User: The target is glucosamine-6-phosphate deaminase from Pseudomonadota.

Target sequence: MYKIFDTTDEVSHYAAARLLGTIKAIPTAVLGLATGSTMVPVYAQLLRGLQQAAVDVSTVTTFNLDEYVGLSAGHAQSYHYYMYQHLFNELNIPAQNIHLPDGMASNLDEACQSYTDTIKIRGGLDFQLLGIGTNGHIGFNEPQTSFASRTHVVELTAQTRLDNSRFFADKHEMPTRAITLGILDILEAKEIVLVATGRNKADIMAELYHSEIDEALPASALKQHANLTIVLDREAASALPREAVEKKIASAPADFL

Starting minibinder: MTEEKEEIREEIRRVFERIPKELEKVYQRVKKDLGGDEKILKKIEAIQPALFEAQRSLLLAVR

The predicted pose of the binder on its target:
């Protein structure tokens, strides 16, 4: 299902409202979380909604999609740092319920297996928040990743490293590998919300709209999911067929309460 | 949130930004001067989750 809003702020508010609704309906919710610049305003809106409604998060569990291999969790560009900076520092989620992949693990294959196993032990993902890369990756599942994949180590493509290197002062610091949740792990979530905003996402969103389900386009795997919502601003939707856009325009949601 | 509380929270953030930078120097020193002793490197790595939780605990207390 597509939801197209006029502005990035409306997209962020809608995505936050879906997360908040899940937490309110399922106090023990297991949430799949993403990083990236797209998610900063989503987390700001989520924090506003949680505070407004005085929602108790003490039984919520979180699993992030990915983390760089070989980058300290304390590094300002790590996804550990990102998540505490933008979300966890304002939430009373117990530390044992917060999960990110361990990119510093001595045995990365064991860490990957343990990550998927821990998700299963926690009852599986109730909600998966996703962004999308300009090459169609979800998490760090690059083109040609098997749709049967579980949590694994991935070599980052040159395009993904180029896209992300702007955040590193020295581009030689840019990691070449990451741990990512696999496409099958993502597909097992009960609800998936994919968020794309801005003009730089317009071409990949048009490619996804027209594509068949094909491992050359990792996000195309989501088309088989029974509970997918794709949330776009006008800029991200600007390369879609005009008639399709007009049928998918949504109104800004009311406040969270 | 008062202006004083926000100023204190910002000081807490600055403290916890400095500690990982200093720990990174120690980590690189172990790699260079102690042959990358895995036991020591793992001890240093294990500090980071505790630092995140300490910062979070202080920020939640000052809100």
């Amino acid at each position: 299902m597509y939801k197209i809003f006029d502005t990035t702020d409306e997209v962020s508010h809608y995505a936050a409202a879906r997360l908040l609704g899940t937490i309110k309906a399922i106090p023990t919710a297991v949430l799949g979380l993403a990083t990236g610049s797209t998610m900063v305003p989503v987390y700001a809106q989520l924090l506003r909604g949680l505070q407004q409604a005085a929602v108790d998060v003490s039984t919520v569990t979180t699993f992030n999609l990915d983390e760089y291999v070989g980058l300290s969790a304390g590094h300002a560009q790590s996804y550990h740092y990102y998540m505490y900076q933008h979300l966890f520092n304002e939430l009373n989620i117990p530390a044992q319920n917060i999960h990110l992949p361990d990119g510093m693990a001595s045995n990365l294959d064991e860490a990957c297996q343990s990550y998927t196993d821990t998700i299963k032990i926690r009852g599986g993902l109730d909600f998966q928040l996703l962004g999308i890369g300009t090459n169609g990756h979800i998490g760090f599942n690059e083109p040609q990743t098997s749709f049967a994949s579980r949590t694994h180590v991935v070599e980052l493509t040159a395009q993904t490293r180029l896209d992300n290197s702007r955040f590193f002062a020295d581009k030689h610091e840019m990691p070449t590998r990451a741990i990512t949740l696999g496409i099958l792990d993502i597909l097992e979530a009960k609800e998936i919300v994919l968020v794309a905003t801005g003009r730089n996402k317009a071409d990949i969103m048009a490619e996804l709209y027209h594509s068949e389900i094909d491992e050359a386009l990792p996000a195309s795997a989501l088309k088989q999911h029974a509970n997918l919502t794709i949330v776009l601003d006008r800029e991200a939707a600007s390369a879609l067929p005009r008639e399709a856009v007009e049928k998918k325009i949504a109104s800004a949601p009311a406040d969270f309460l | 949130m008062t202006e004083e509380k926000e100023e204190i929270r910002e000081e807490i953030r600055r403290v916890f930004e400095r500690i990982p930078k200093e720990l990174e120097k120690v980590y690189q020193r172990v790699k260079k001067d102690l042959g990358g002793d895995e036991k020591i490197l793992k001890k240093i790595e294990a500090i980071q989750p505790a630092l995140f939780e300490a910062q979070r605990s202080l920020l939640l207390a000052v809100r």

Reply: Every structure and effect described here comes from computational prediction, not from measurement.

User: Is R56A/R63Y predicted to be enhancing, neutral or detrimental for affinity?

Reply: Strongly detrimental, and the model cannot place the mutant reliably. In the starting binder, R56 on helix 2 lies against the target's Y84, F88 and N89 and hydrogen bonds to the backbone of L91 and I93. R63, at the tail, only grazes the target's E90 and N92. Alanine has neither arginine's reach nor its donors, making R56A the likelier cause, though the pair leaves that unproven.

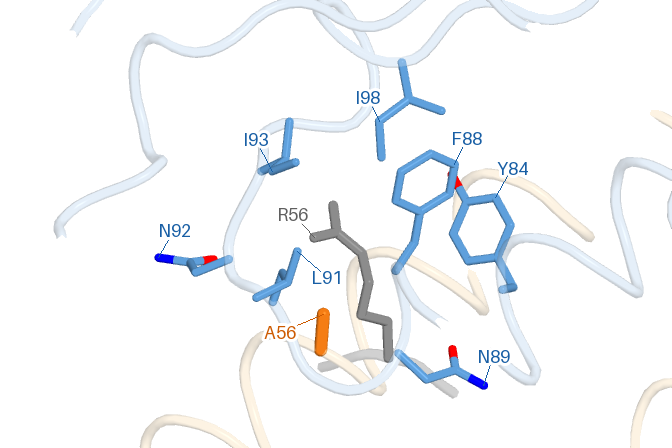
R56A is shown near the target's Y84, F88, N89, L91 and I93, with the old side chain gray, the new one orange and target residues blue. Here and below, any dashes link polar atoms that lie close in one sampled model; the text goes by what most predictions agree on, which may be fewer bonds.

User: What is the expected affinity change for E53I?

Reply: A large decrease, with no dependable binding mode. The binder's E53, on helix 2, hydrogen bonds to the target's Y84 and touches A95. Isoleucine cannot accept that bond, which may explain the loss.

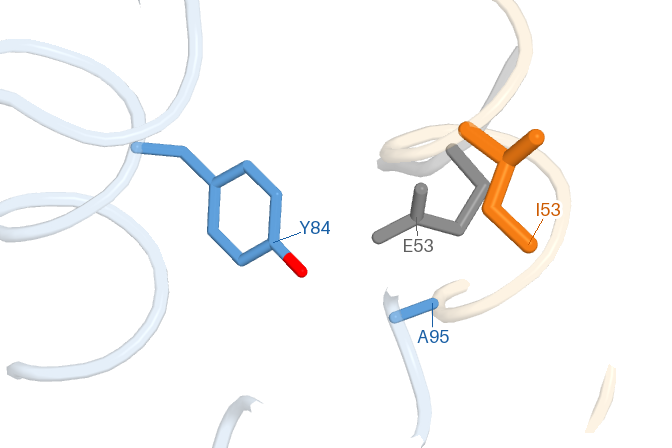
E53I is shown with the target's Y84 and A95.

User: Is L60G modelled as a tighter or a looser binder than the starting design?

Reply: Neither; they come out about level. L60, late in helix 2, rests on the target's E90 and L91. Glycine gives up that contact, and the bond from E53 to Y84 also goes. Meanwhile the binder's R13 and R63 form salt bridges with the target's E90, and Q55 meets N89, perhaps compensating. The starting design stays.

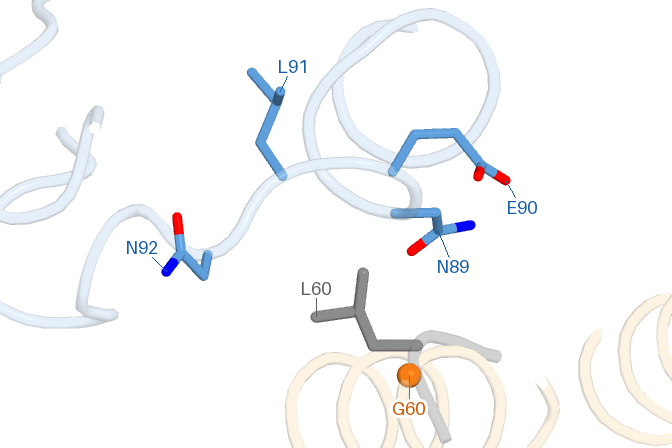
L60G is shown with the target's N89, E90, L91 and N92.

User: Good or bad for predicted binding: E17H/Q55L?

Reply: Very bad, and the mutant's position on the target is uncertain. E17 on helix 1 only brushes the target's Y81, as Q55 on helix 2 does N89. Such slight contacts do not explain so large a loss, and neither substitution can be singled out.

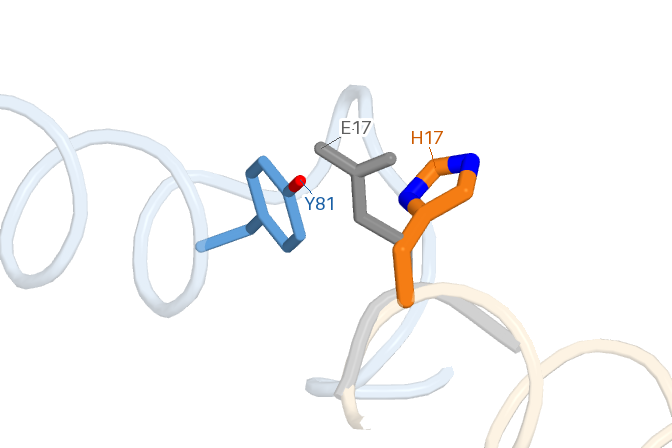
E17H is shown near the target's Y81, with the mutant laid onto the earlier design's pose.

User: What happens to modelled binding with R9M?

Reply: It goes down. R9 on helix 1 forms a salt bridge with the target's E90, while uncharged methionine finds no lasting partner. The binder's R63 pairs with E90 instead, apparently without making up the difference.

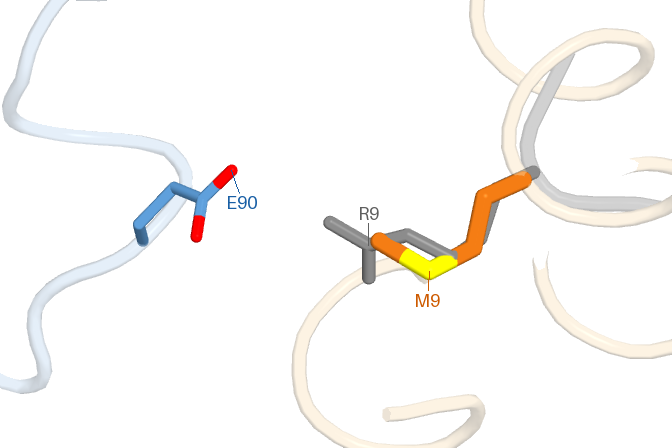
R9M is shown with the target's E90.

User: How does the prediction classify E53R?

Reply: As strongly detrimental, with no trustworthy pose. Arginine puts a longer, positive side chain where the binder's glutamate meets the target's Y84 and A95. Together with E53I, this suggests that the spot suits glutamate's size and ability to accept a hydrogen bond.

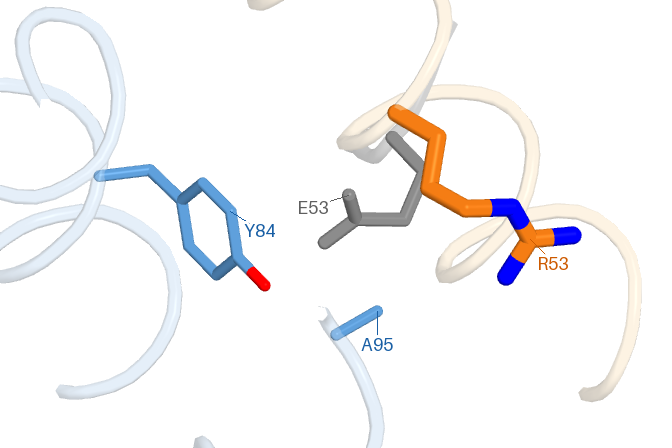
E53R is shown with the target's Y84 and A95.

User: What affinity change is expected for K43A/R56K?

Reply: An increase, making this the best design so far. Both sit on helix 2, where position 43 stays clear of the target before and after. K56 keeps the contact with the target's N89 and the bond to the I93 backbone, but drops arginine's other contacts. The binder's R13 gains a salt bridge with the target's E90, and R63 bonds to that residue's backbone. These additions may account for the gain, though neither substitution can claim it alone.

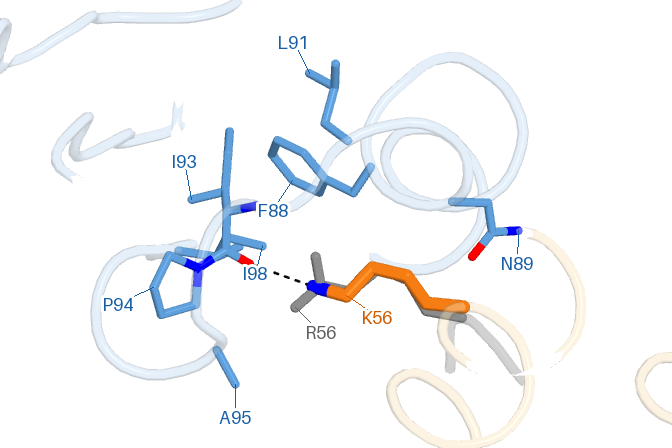
R56K is shown among target residues including F88, N89, L91 and I93.

User: Relative to the best design so far, is Q48N/F52Y/E53P/L59Y predicted to be tighter or looser?

Reply: Far looser, with no convincing placement. All lie on helix 2. Q48 touches the target's A73 and G74, F52 nestles among A73, H80, Y81 and Y84, and L59 meets N89. Proline removes E53's bond to Y84 and tends to distort a helix. It is a plausible culprit, but the shorter N48 or the larger tyrosines could also contribute.

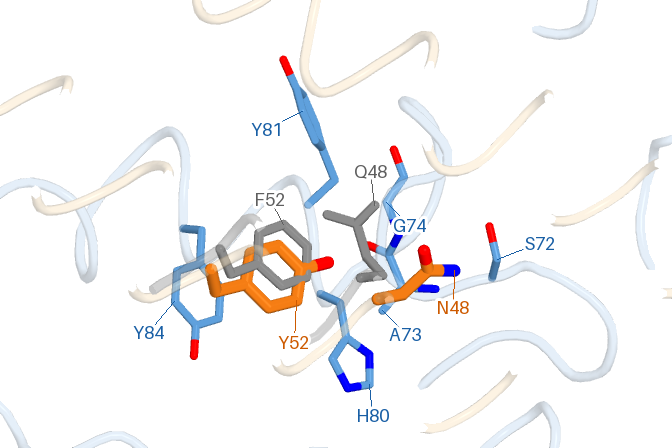
F52Y and Q48N are shown with the target's S72, A73, G74, H80, Y81 and Y84.

User: Is K42F/Q55T expected to be good or bad for binding?

Reply: Very bad; the model settles on no reliable complex. On helix 2, K42 hydrogen bonds to the target's S106 and the backbone of M104, while Q55 leans on N89. Phenylalanine cannot donate those bonds, and threonine is shorter than glutamine and less comfortable in a helix. Either could matter.

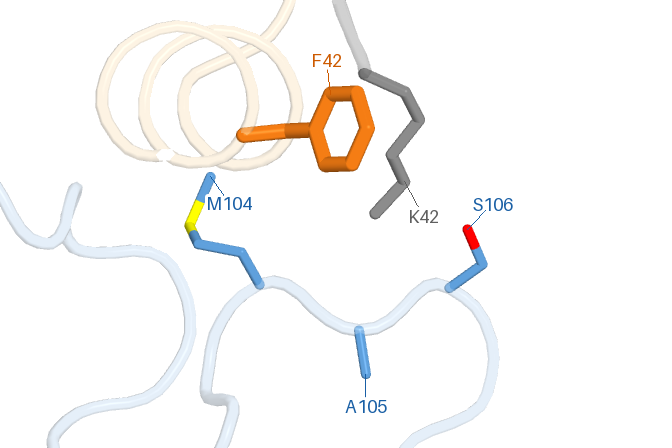
K42F is shown near the target's M104, A105 and S106, with the mutant laid onto the earlier design's pose.

User: What does the model expect of binding with E45D?

Reply: It goes down. E45 on helix 2 lies against the target's M104, which the shorter aspartate hardly reaches. The binder's E38 also loses its bond to S106. New contacts from E17 to the target's Y81 and from K56 to F88 do not appear to compensate, so weaker engagement around M104 may be the cost.

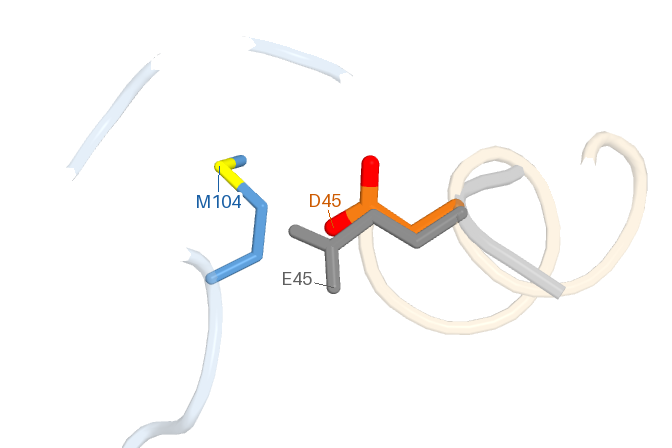
E45D is shown with the target's M104.

User: Enhancing, neutral or detrimental in the prediction: R9K/E38R/K56F/R63N?

Reply: Strongly detrimental, leaving the pose in doubt. Each replaced residue makes a polar contact with the target: R9 with E90, E38 with S106, K56 with the I93 backbone and R63 with the E90 backbone. Phenylalanine cannot keep the bond to I93, but with so much changed, the cause stays open.

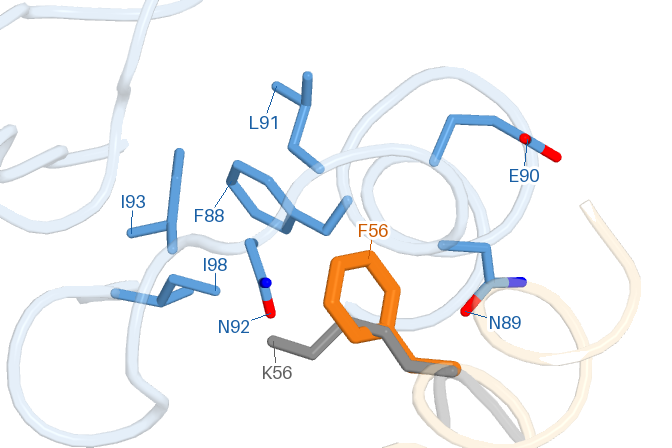
K56F is shown near the target's F88, N89 and I93, with the mutant laid onto the earlier design's pose.

User: What is the expected affinity change for E38R/L59V?

Reply: A decrease. Near the start of helix 2, arginine loses E38's hydrogen bond to the target's S106 and finds no replacement. Near the other end, valine only skims the target's N89 and E90, where leucine sits against N89. Either loss could be responsible.

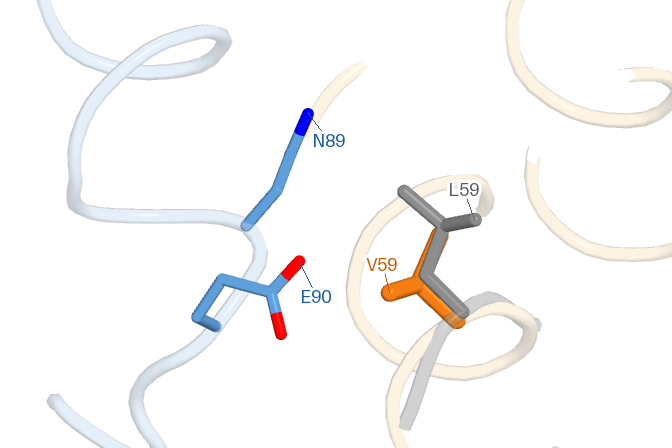
L59V is shown with the target's N89 and E90.

User: Does P20F come out tighter or looser in the model?

Reply: Much tighter, and it becomes the best design so far. P20 on helix 1 touches only the target's G74, whereas phenylalanine also reaches Y81. The binder's E24 now bonds to the target's S72 and meets H75, and F52 gains contact with G74, although E38 and Q48 lose their contacts. The ring probably covers the surface between glycine and tyrosine better, and removing proline may also steady the helix.

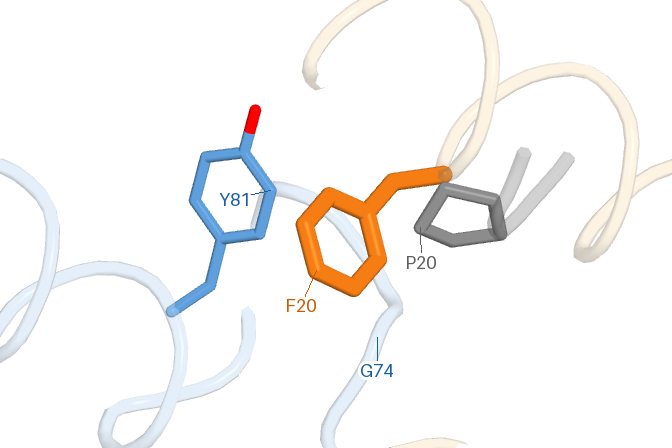
P20F is shown with the target's G74 and Y81.

User: Good or bad for computed affinity: P49K?

Reply: Neither, so it is not kept. Position 49 on helix 2 makes no persistent contact as proline or lysine. The binder's Q48 gains contacts with the target's S72 and G74 while E45 leaves M104, which may be an even trade.

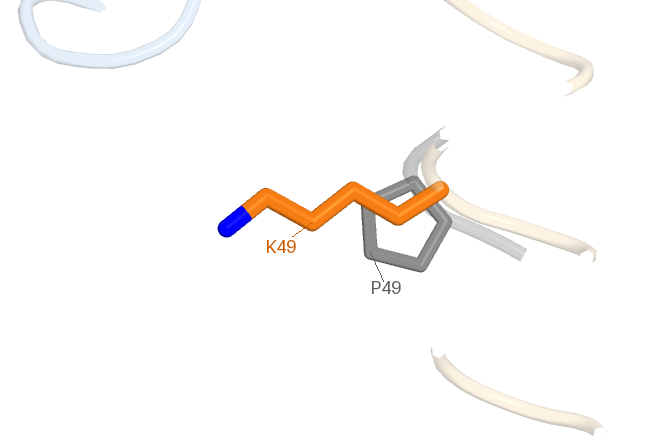
P49K is shown with no target residue close enough to draw.

User: What is predicted to happen to binding with A43E/K56R?

Reply: It stays about the same, and the best design so far stands. The binder's position 43 remains out of contact. Arginine at 56 keeps lysine's contacts and adds the target's Y84 and a bond to the L91 backbone, while L60 also meets L91. These bring no clear benefit, suggesting that either long, positive side chain serves here.

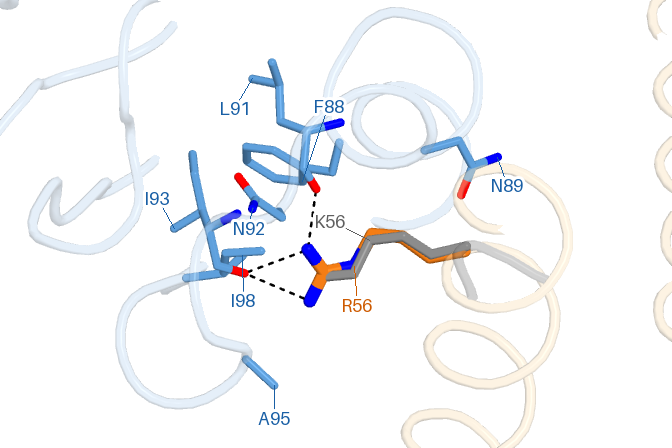
K56R is shown among target residues including F88, N89, L91 and I93.

User: How would you classify the predicted effect of E24M/K42R/E45N/P49K?

Reply: Enhancing, and this is now the best design so far. On helix 1, M24 gives up glutamate's bond to the target's S72 and lies across G74 and H75. On helix 2, R42 trades a bond to the M104 backbone for contact with S106. N45 keeps M104, adds S72 and bonds to the A73 backbone, and K49 now reaches A73 and H80.

The binder's Y27 also meets the target's M104, and Q48 engages S72 and A73, while Q55 leaves N89. A closer fit around the target's S72 to H75 loop may explain the gain. P49K alone is neutral, so the benefit seems to need at least one of the others.

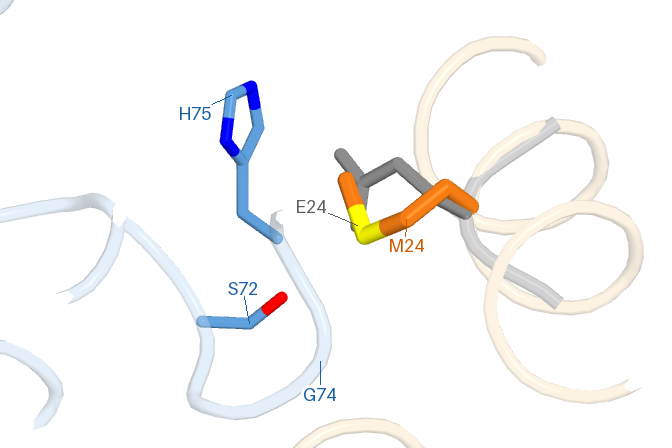
E24M is shown with the target's S72, G74 and H75.

User: What affinity change does the model expect for L41N/L60I?

Reply: A large decrease. On helix 2, asparagine loses L41's faint contact with the target's M104, and I60 keeps E90 and N92 but loses L91. The binder's R42 leaves S106 and N45 lets go of S72 and A73, despite new contacts from M24, E38 and Q55. Since glycine is tolerated at 60 in the starting design, a polar residue at 41 unsettling its neighbours is the more tempting explanation, though it is not tested alone.

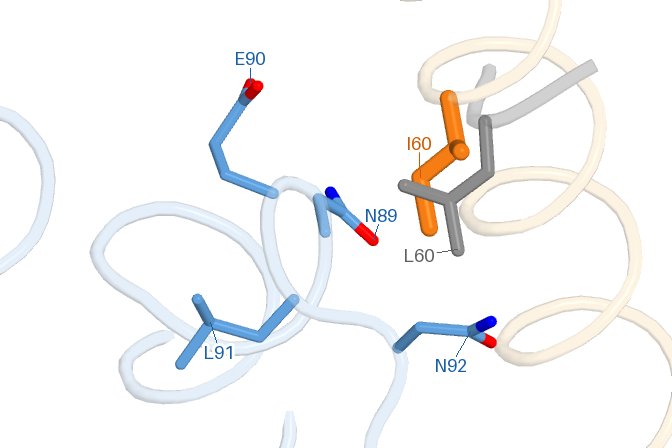
L60I is shown with the target's N89, E90, L91 and N92.

User: Is R42L predicted to be tighter or looser than the best design so far?

Reply: Neither, so it is not carried forward. Leucine on helix 2 rests against the target's M104 in place of arginine's contact with S106, and the binder's E38 regains its bond to S106. A positive charge seems dispensable at 42.

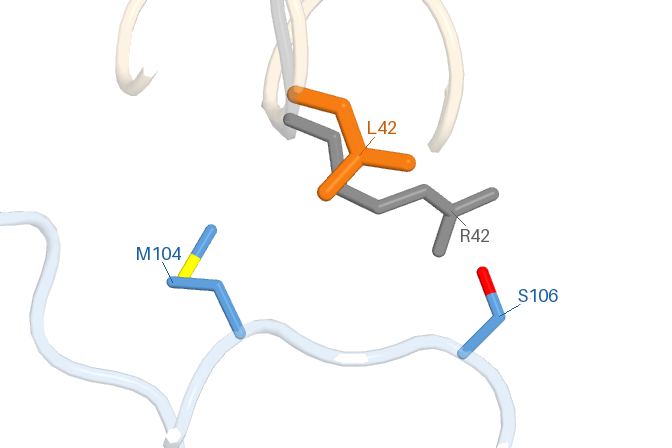
R42L is shown with the target's M104 and S106.

User: Which design is best overall, and what does this target want from a binder?

Reply: The best carries P20F/E24M/K42R/K43A/E45N/P49K/R56K. It is predicted to bind far better than the starting design, with a confidently modelled interface.

Final sequence: MTEEKEEIREEIRRVFERIFKELMKVYQRVKKDLGGDEKILRAINAIQKALFEAQKSLLLAVR

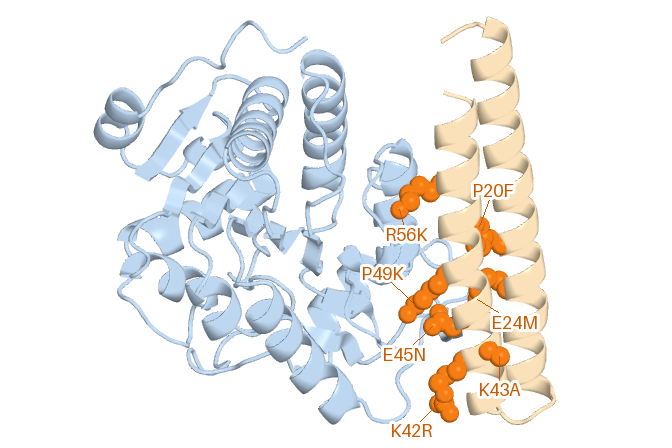
The final complex shows the target in pale blue and the binder in pale orange, with side chains that differ from the start as orange spheres.

The predictions favor an aromatic ring at binder position 20, against the target's G74 and Y81, which is the clearest gain from a single substitution. Beside it, F52 sits among the target's A73, H80, Y81 and Y84, although it is never varied alone. Around the target's loop from S72 to H75, the favored combination pairs methionine at 24 with amides at 45 and 48 that bond to the backbone, supported by Y27 and K49.

Further along, the predictions favor glutamate at 53 facing the target's Y84, lysine or arginine at 56 reaching the I93 backbone, and positive charge near E90, supplied by the binder's R9 and R13. Binder position 42 accepts leucine as well as arginine, and 60 tolerates glycine in the starting design.

They argue against isoleucine or arginine at binder position 53, methionine at 9 and aspartate at 45. Losing the positive side chain at 56, replacing Q55 or L59, and placing arginine at 38 or asparagine at 41 also look risky, but that evidence comes only from combined substitutions.